The target was ecotin, a serine protease inhibitor from Arsenophonus. The site lay mainly along its strands and took in a few neighboring loop residues.

Target sequence, which may be a single domain of the protein: MNKYTFPLLAMLLTTSYAMANDNLSKIAPYPSAAKGMLRYVIQLDKKPNENNFMVELVIGKSMLVDCNQHWFGGDFEKKELKGWGYDLYELKKVSGPAATLMACPDKKQSKKFVTTHLGEGNNIVRYNSKLPIVVYVPNDMAVKYRVWSAPEELNSAKIK

Starting design, an 84-residue minibinder: GYDIEIRRVRRRGRIYYYVDAEDDDGNLYEFEILREGERFYIKFYSRRYRRYIYIYFIIENADTEEEVQDRIKNMVRSVIDWDG

Backbone model:
């Protein structure tokens, strides 16, 4: 027992990474990320009435940008884990950044999470705490997500 | 979805891509793209701004013309959606 101690932050990162890999393999044989890719895993908390929630996937990277609009393009695909029927997601063929060509009032830059176009609706996932959301992206990109919710109450449409 | 066709043209030592896209509703979108190394300048009629504008994008580490054109298609889809 001659292992040196890791800093608490490093141990937390190691534990989180190891837990994701261990827990994921217990669910299904999701492939390892290919060279140049990272595998991100989202495990959602259990909620009452999960049908009222949706998950928005947001993929991109932080960059210094000017006043112009910036984004990436890419090929975002929902795929099936062969033999299991579970979904996985993959972003490939990333292009960009793209930017508008407007004259900015000054040359100041700010750090922004520049997002990738994933296609209309392709980045919306049902809220299901029983299954992980598994996303493969280029190794210079990060996966973030936002949870959307709706009230239970329905409004009636009018006949006109 | 978009149905996208690309024509590559060499003109006075410069490489252009002329891109025609059609959405499911039959709307047509036209792009003129000038390639300068890894930087691509897109000229198109913006419906958001109601005039022709320019944007640019980068393609790094593409080894084949097929790969370049695949990435152009991805970028054109993103431009149409960005433009609203």
């Amino acid at each position: 027992m001659n292992k040196y101690t890791f800093p608490l932050l490093a141990m937390l990162l190691t534990t989180s990474y190891a837990m994701a890999n261990d827990n994921l393999s217990k669910i299904a044989p999701y492939p390892s990320a290919a060279k140049g890719m990272l595998r991100y895993v989202i495990q959602l908390d259990k909620k009452p009435n999960e049908n009222n929630f949706m998950v928005e996937l947001v993929i991109g990277k932080s960059m210094l940008v000017d006043c112009n609009q910036h984004w990436f393009g890419g090929d975002f695909e929902k795929k099936e884990l062969k033999g299991w029927g579970y979904d996985l997601y993959e972003l490939k063929k990333v292009s960009g950044p793209a930017a508008t060509l407007m004259a900015c009032p000054d040359k100041k830059q700010s750090k922004k999470f520049v997002t990738t176009h994933l296609g209309e609706g392709n980045n919306i996932v049902r809220y299901n705490s029983k299954l992980p959301i598994v996303v493969y992206v280029p190794n210079d990109m990060a996966v973030k997500y936002r949870v959307w919710s709706a009230p239970e109450e329905l409004n009636s449409a009018k006949i006109k | 979805g978009y149905d996208i066709e690309i024509r590559r043209v060499r003109r006075r030592g410069r490489i252009y891509y002329y891109v025609d896209a059609e959405d499911d509703d039959g709307n047509l979108y036209e792009f003129e793209i000038l390639r300068e190394g890894e930087r691509f300048y897109i000229k198109f009629y913006s419906r958001r701004y109601r005039r022709y504008i320019y944007i640019y994008f980068i393609i790094e580490n593409a080894d084949t013309e097929e790969e370049v054109q695949d990435r152009i298609k991805n970028m054109v889809r993103s431009v149409i959606d960005w433009d609203g």

At the start, the binder's fifth strand paired with the target backbone at Gly96, Pro97 and Ala99, while its helix ran from target Lys93 toward Trp71, His117 and Gln69. All structures and all gains or losses in binding were computed, and none was checked experimentally.

## Trial 1: Ser78

The first change put phenylalanine in place of Ser78, a binder helix residue that hydrogen-bonded to target Trp71 and rested against His117. The variant ranked far worse than the start. It could not be placed reliably on the target, so its contacts were unknown. A large ring probably fitted poorly in the serine's space, and it had no hydroxyl to offer.

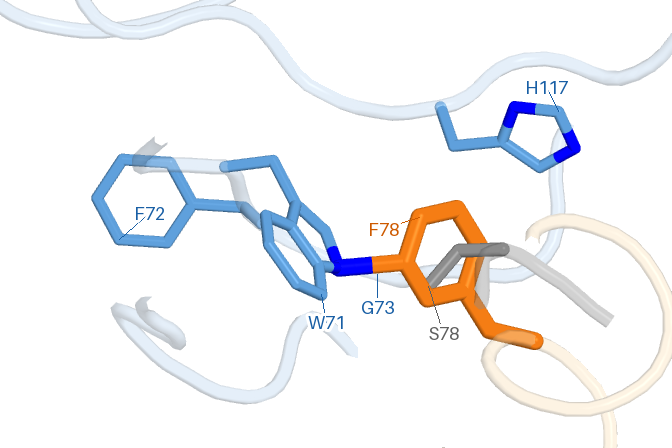
Phenylalanine in place of Ser78 near target Trp71 and His117, with the old side chain gray, the new one orange and target residues blue. Only one of the repeated predictions is pictured each time, with dashes for its possible hydrogen bonds; some don't hold up in repeat predictions, and the text doesn't count them.

## Trial 2: Ser78 and Trp82

This trial combined glutamine in place of Ser78 with arginine in place of Trp82. The serine met target Trp71 and His117, while the tryptophan, a turn further along, hydrogen-bonded to Gln69 and touched Trp71 and Thr100. The pair was predicted to destabilize the complex, leaving the start as the running best.

Gln78 kept the serine's contacts, and Arg82 still reached target Gln69 and Trp71. Elsewhere, binder Tyr54 gained a backbone bond to target Leu101, but binder Ile58 lost its pairing with Gly96 and Pro97, and binder Asp70 its salt bridge to Lys93. The binder may have shifted, though neither change could be blamed alone.

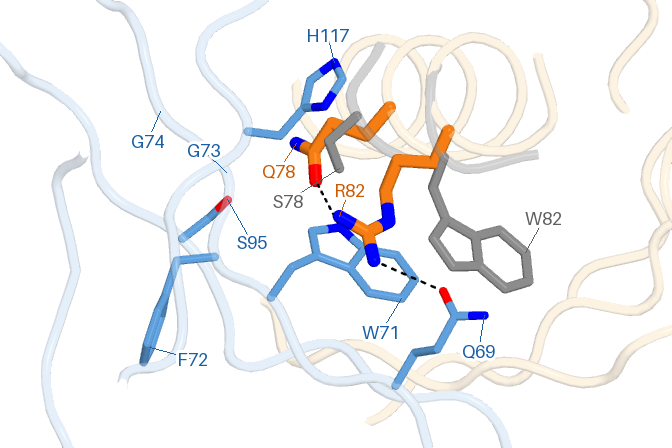
Glutamine in place of Ser78 and arginine in place of Trp82, with target Gln69, Trp71 and His117.

## Trial 3: Tyr54

Phenylalanine in place of Tyr54 removed a hydroxyl from a binder strand residue that grazed target Thr100 and Leu101. The change was predicted to be tolerated, without gain, and was not kept. The new ring brushed only Leu101, and the hydroxyl apparently mattered little.

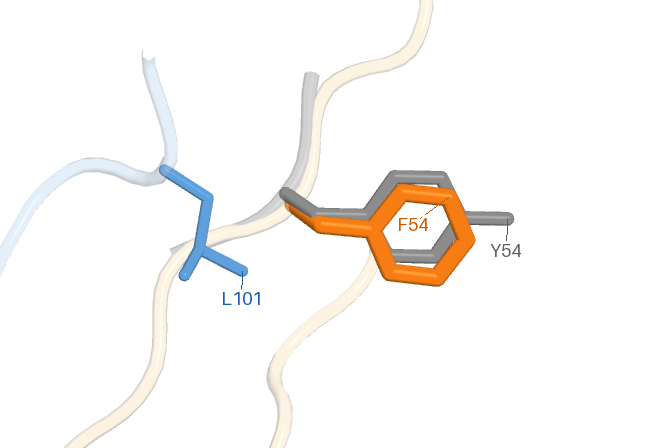
Phenylalanine in place of Tyr54, beside target Leu101.

## Trial 4: Tyr56 and Asp83

Leucine in place of Tyr56 came with phenylalanine in place of Asp83. The tyrosine, on the pairing strand, bonded through its backbone to target Ala99 and lay against Ala99 and Leu101. The aspartate, at the helix end, had no lasting target contact. This variant ranked better and became the running best.

Leu56 kept the backbone bond and the Leu101 contact, while Phe83 settled against target Gln69, Trp71 and Thr100. Binder Tyr54 gained a backbone bond to Leu101, and binder Trp82 lost its bond to Gln69 and its contact with Thr100. The added aromatic packing was a plausible source of the gain, but the changes were not tested separately.

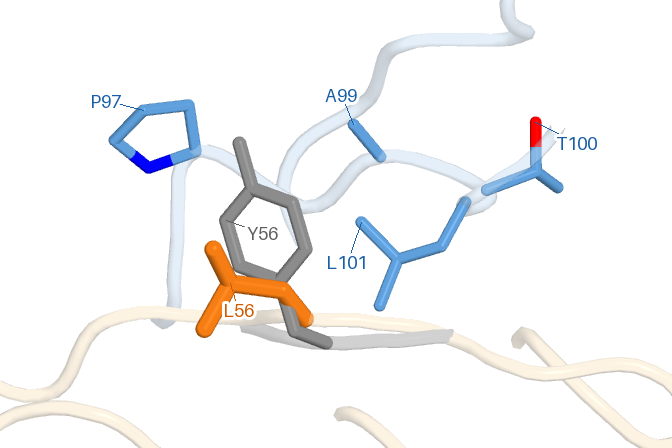
Leucine in place of Tyr56, with target Ala99, Thr100 and Leu101.

## Trial 5: Asp70 and Asp81

The helix next received asparagine in place of Asp70 and glutamate in place of Asp81. Asp70 formed a salt bridge with target Lys93, and Asp81 hydrogen-bonded to target His117. Together the changes were predicted to be highly damaging, and they were dropped. Asn70 had no stable contact, and Glu81 touched His117 without bonding to it. Losing a charge at one position and lengthening the side chain at the other probably disrupted these polar links, though each change's share was unknown.

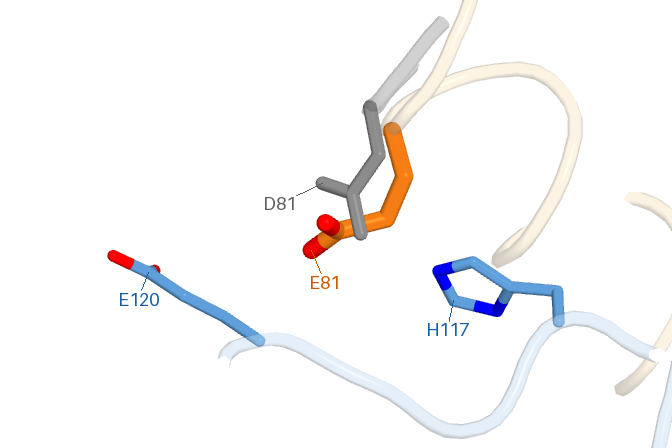
Glutamate in place of Asp81, with target His117 and Glu120.

## Trial 6: Trp82

Arginine in place of Trp82 was now tried alone. In the running best, the tryptophan leaned against target Gln69. The change was predicted to stabilize the complex and was carried forward with Leu56 and Phe83.

Arg82 hydrogen-bonded to target Gln69 and lay against Trp71. With binder Phe83 covering this patch, a flexible hydrogen-bond donor may have fitted better than a second ring. The result cast suspicion on Gln78 in trial 2, although the surrounding binder residues had differed there.

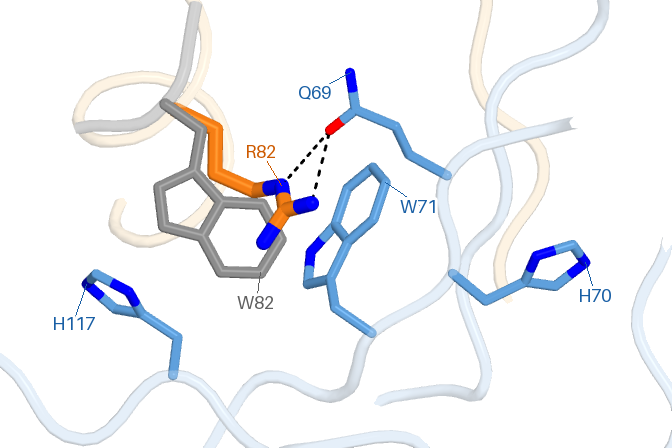
Arginine in place of Trp82, with target Gln69, His70 and Trp71.

## Trial 7: Asn74

Glutamine in place of Asn74 lengthened a helix residue that lay over target Gly74 and Asp75 and bonded to the Lys93 backbone. The ranking hardly moved, so asparagine stayed. Gln74 kept that bond, covered target Gly73 and Gly74, and added hydrogen bonds to Asp75 and Ser95. Nearby, some contacts formed and others disappeared, including that of binder Met75 with Ser95. Such losses, and the cost of stripping water from polar groups, may have offset the new bonds.

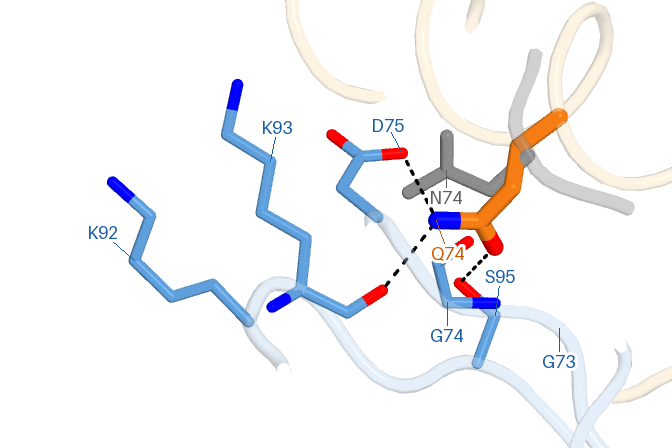
Glutamine in place of Asn74, with target Gly74, Asp75, Lys93 and Ser95.

## Trial 8: Ile55 and Asn74

Asparagine in place of Ile55 was paired with tryptophan in place of Asn74. The strand isoleucine nestled against target Trp71 and Thr100, and Asn74 met target Gly74, Asp75 and the Lys93 backbone. The design ranked far worse and was set aside.

Asn55 touched only Trp71, while Trp74 lay against its predecessor's partners without the hydrogen bond. Binder Phe83 also lost target Gln69 and Thr100, and binder Tyr54 its packing against Leu101. A polar group in a hydrophobic cluster, a bulky ring replacing a bonded amide, or both could have been responsible.

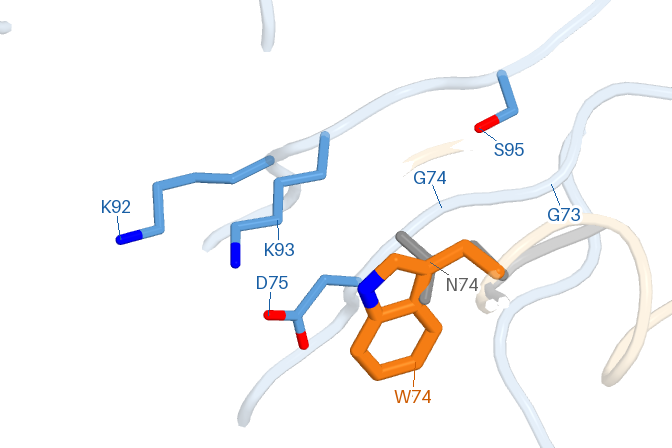
Tryptophan in place of Asn74, with target Gly74, Asp75 and Lys93.

## Trial 9: Ile72

Serine in place of Ile72 altered a helix residue with only glancing contact to target Ser95. The predicted effect was neutral, and the running best stood. Ser72 stayed equally peripheral, which probably explained the tolerance. Binder Arg71 gained a bond to the target Val94 backbone, while binder Ile55 and Asp70 lost packing against Thr100 and Lys93, respectively.

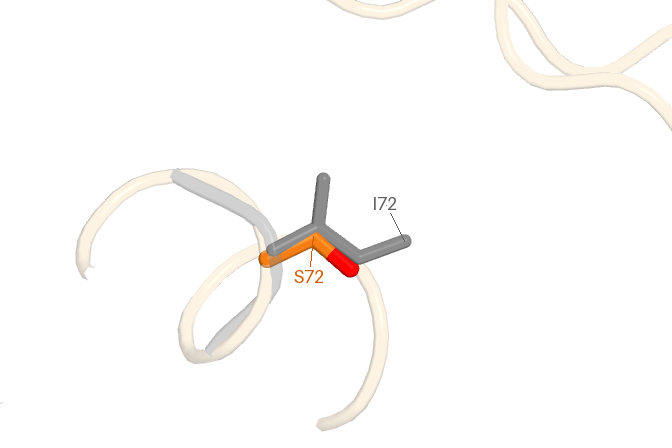
Serine in place of Ile72, with no target residue near enough to draw.

## Trial 10: Asp70

Glutamate in place of Asp70 lengthened the helix side chain that formed the salt bridge with target Lys93. The variant ranked about level with the running best and was not adopted. Glu70 only skimmed Lys93, suggesting that a steady salt bridge was dispensable, at least while the negative charge remained. The penalty in trial 5 may therefore have come from removing that charge or from altering Asp81.

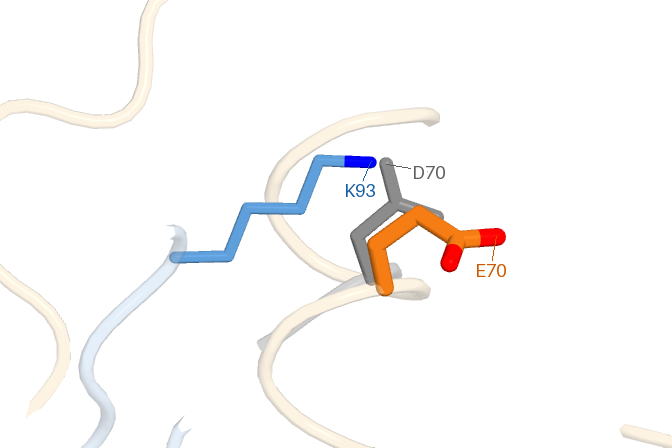
Glutamate in place of Asp70, beside target Lys93.

## Trial 11: Ser78 and Arg82

This variant carried glutamate in place of Ser78 and glutamine in place of Arg82. The serine bonded to target Trp71 and touched His117, while the arginine bonded to Gln69 and touched Trp71. The combination was predicted to destabilize the complex greatly and was discarded.

Glu78 retained only the His117 contact, and Gln82 scarcely reached Gln69 or Trp71. Binder Asp70, Arg71 and Asn74 lost contacts too. A larger, charged residue at 78 may have displaced the helix, though the shorter side chain at 82 could also have contributed.

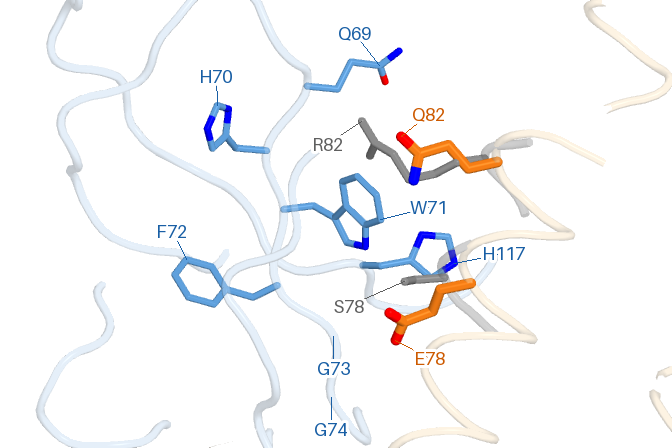
Glutamate in place of Ser78 and glutamine in place of Arg82, with target Gln69, Trp71 and His117.

## Trial 12: Leu56

Methionine in place of Leu56 changed the strand residue that paired with target Ala99 and touched Leu101. It was predicted to be neither advantageous nor damaging, and leucine was retained. Met56 preserved both interactions, although binder Ile58 lost its packing against target Pro97. Either hydrophobic side chain seemed adequate beside Leu101.

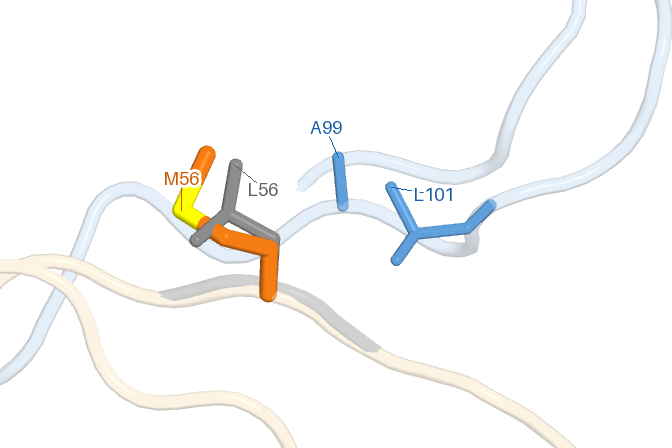
Methionine in place of Leu56, with target Ala99 and Leu101.

## Trial 13: Phe57

Tryptophan in place of Phe57 enlarged a ring on the binder strand that sat against target Ala98. This design ranked worse and was not kept. Trp57 held on to Ala98 and added packing and a hydrogen bond with target Ser95. However, binder Arg71 lost its backbone bond to Ser95, and binder Ile58 and Asp70 lost packing against Pro97 and Lys93, respectively. The larger ring probably made room for itself at its neighbors' expense.

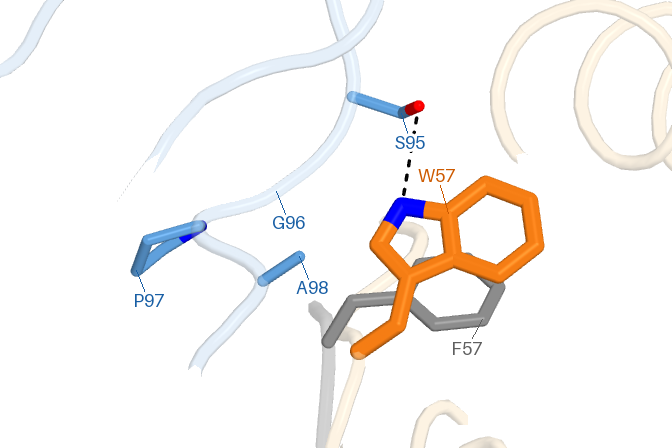
Tryptophan in place of Phe57, with target Ser95, Pro97 and Ala98.

## Trial 14: Leu56

Alanine in place of Leu56 cut the strand side chain beside target Ala99 and Leu101 down to a methyl group. The ranking was essentially unchanged, and leucine again stayed. Ala56 still bonded to the Ala99 backbone and touched Leu101. Since leucine, methionine and alanine fared alike, this position probably contributed mostly through its backbone.

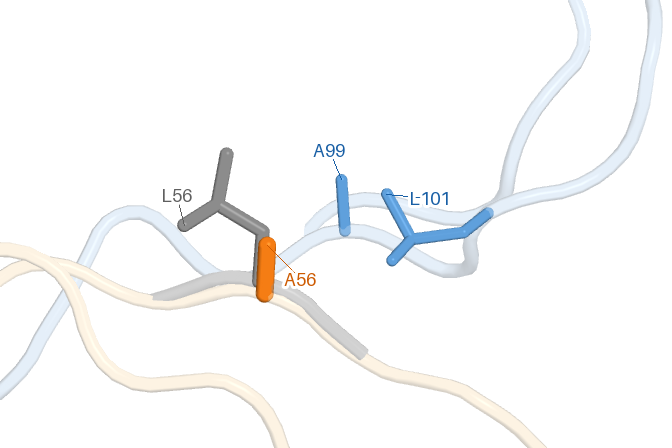
Alanine in place of Leu56, with target Ala99 and Leu101.

## Trial 15: Ile72

Valine in place of Ile72 shortened the helix residue that lightly brushed target Ser95. The change was predicted to be tolerated but brought no advantage, so it was left out. Val72 made no persistent target contact. As with serine, the position appeared too peripheral to matter much.

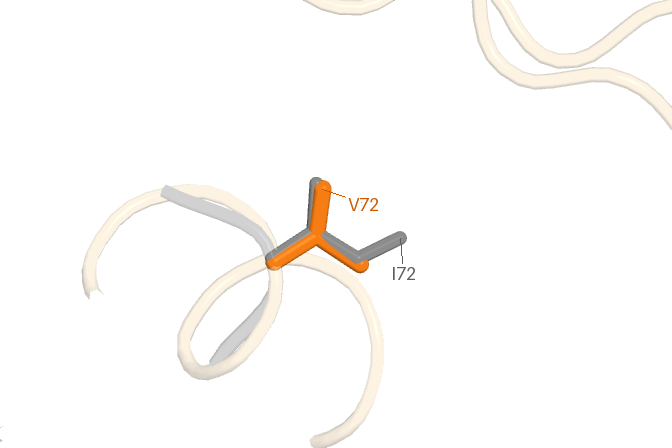
Valine in place of Ile72, with no target residue close enough to show.

## Trial 16: Ile58

Valine in place of Ile58 trimmed a strand residue that paired with the backbone of target Gly96 and Pro97 and rested against the proline. The variant ranked about the same, and the running best was retained. Val58 kept the backbone bonds but lost the packing, suggesting that the pairing mattered more.

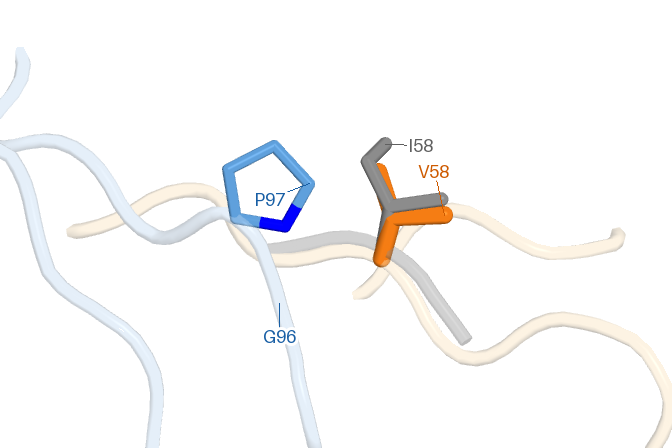
Valine in place of Ile58, with target Gly96 and Pro97.

## The best design and what the predictions favored

The design from trial 6 was the overall best and ranked far better than the start, with a confidently predicted interface. It carried leucine in place of Tyr56, arginine in place of Trp82 and phenylalanine in place of Asp83.

Final sequence: GYDIEIRRVRRRGRIYYYVDAEDDDGNLYEFEILREGERFYIKFYSRRYRRYIYILFIIENADTEEEVQDRIKNMVRSVIDRFG

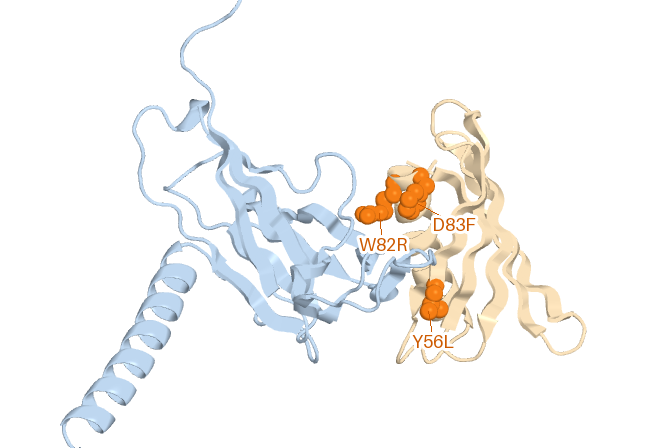
The final complex, with the target pale blue, the binder pale orange and the side chains that differ from the start as orange spheres.

The predictions favored a binder that paired strand residues 54, 56 and 58 with the target backbone between Gly96 and Leu101. Those positions accepted several nonpolar side chains. Between them, the preferred design kept hydrophobic Ile55 against target Trp71 and Thr100, and Phe57 against Ala98.

On the helix, the predictions favored a small hydrogen-bonding serine at 78 facing target Trp71, an amide at 74 reaching the Lys93 backbone, an acid at 70 near Lys93 and aspartate at 81 for His117. At the helix end, they favored arginine at 82 bonded to target Gln69, alongside an aromatic ring at 83 over Gln69, Trp71 and Thr100.

The clearest things to avoid were phenylalanine at binder position 78 and tryptophan at 57. Longer polar residues at 78, asparagine at 55 or 70, tryptophan at 74, glutamate at 81 and glutamine at 82 were also suspect, though each was tried only alongside another change. Extra hydrogen bonds from positions 57 and 74 brought no predicted benefit when neighboring contacts were lost in exchange.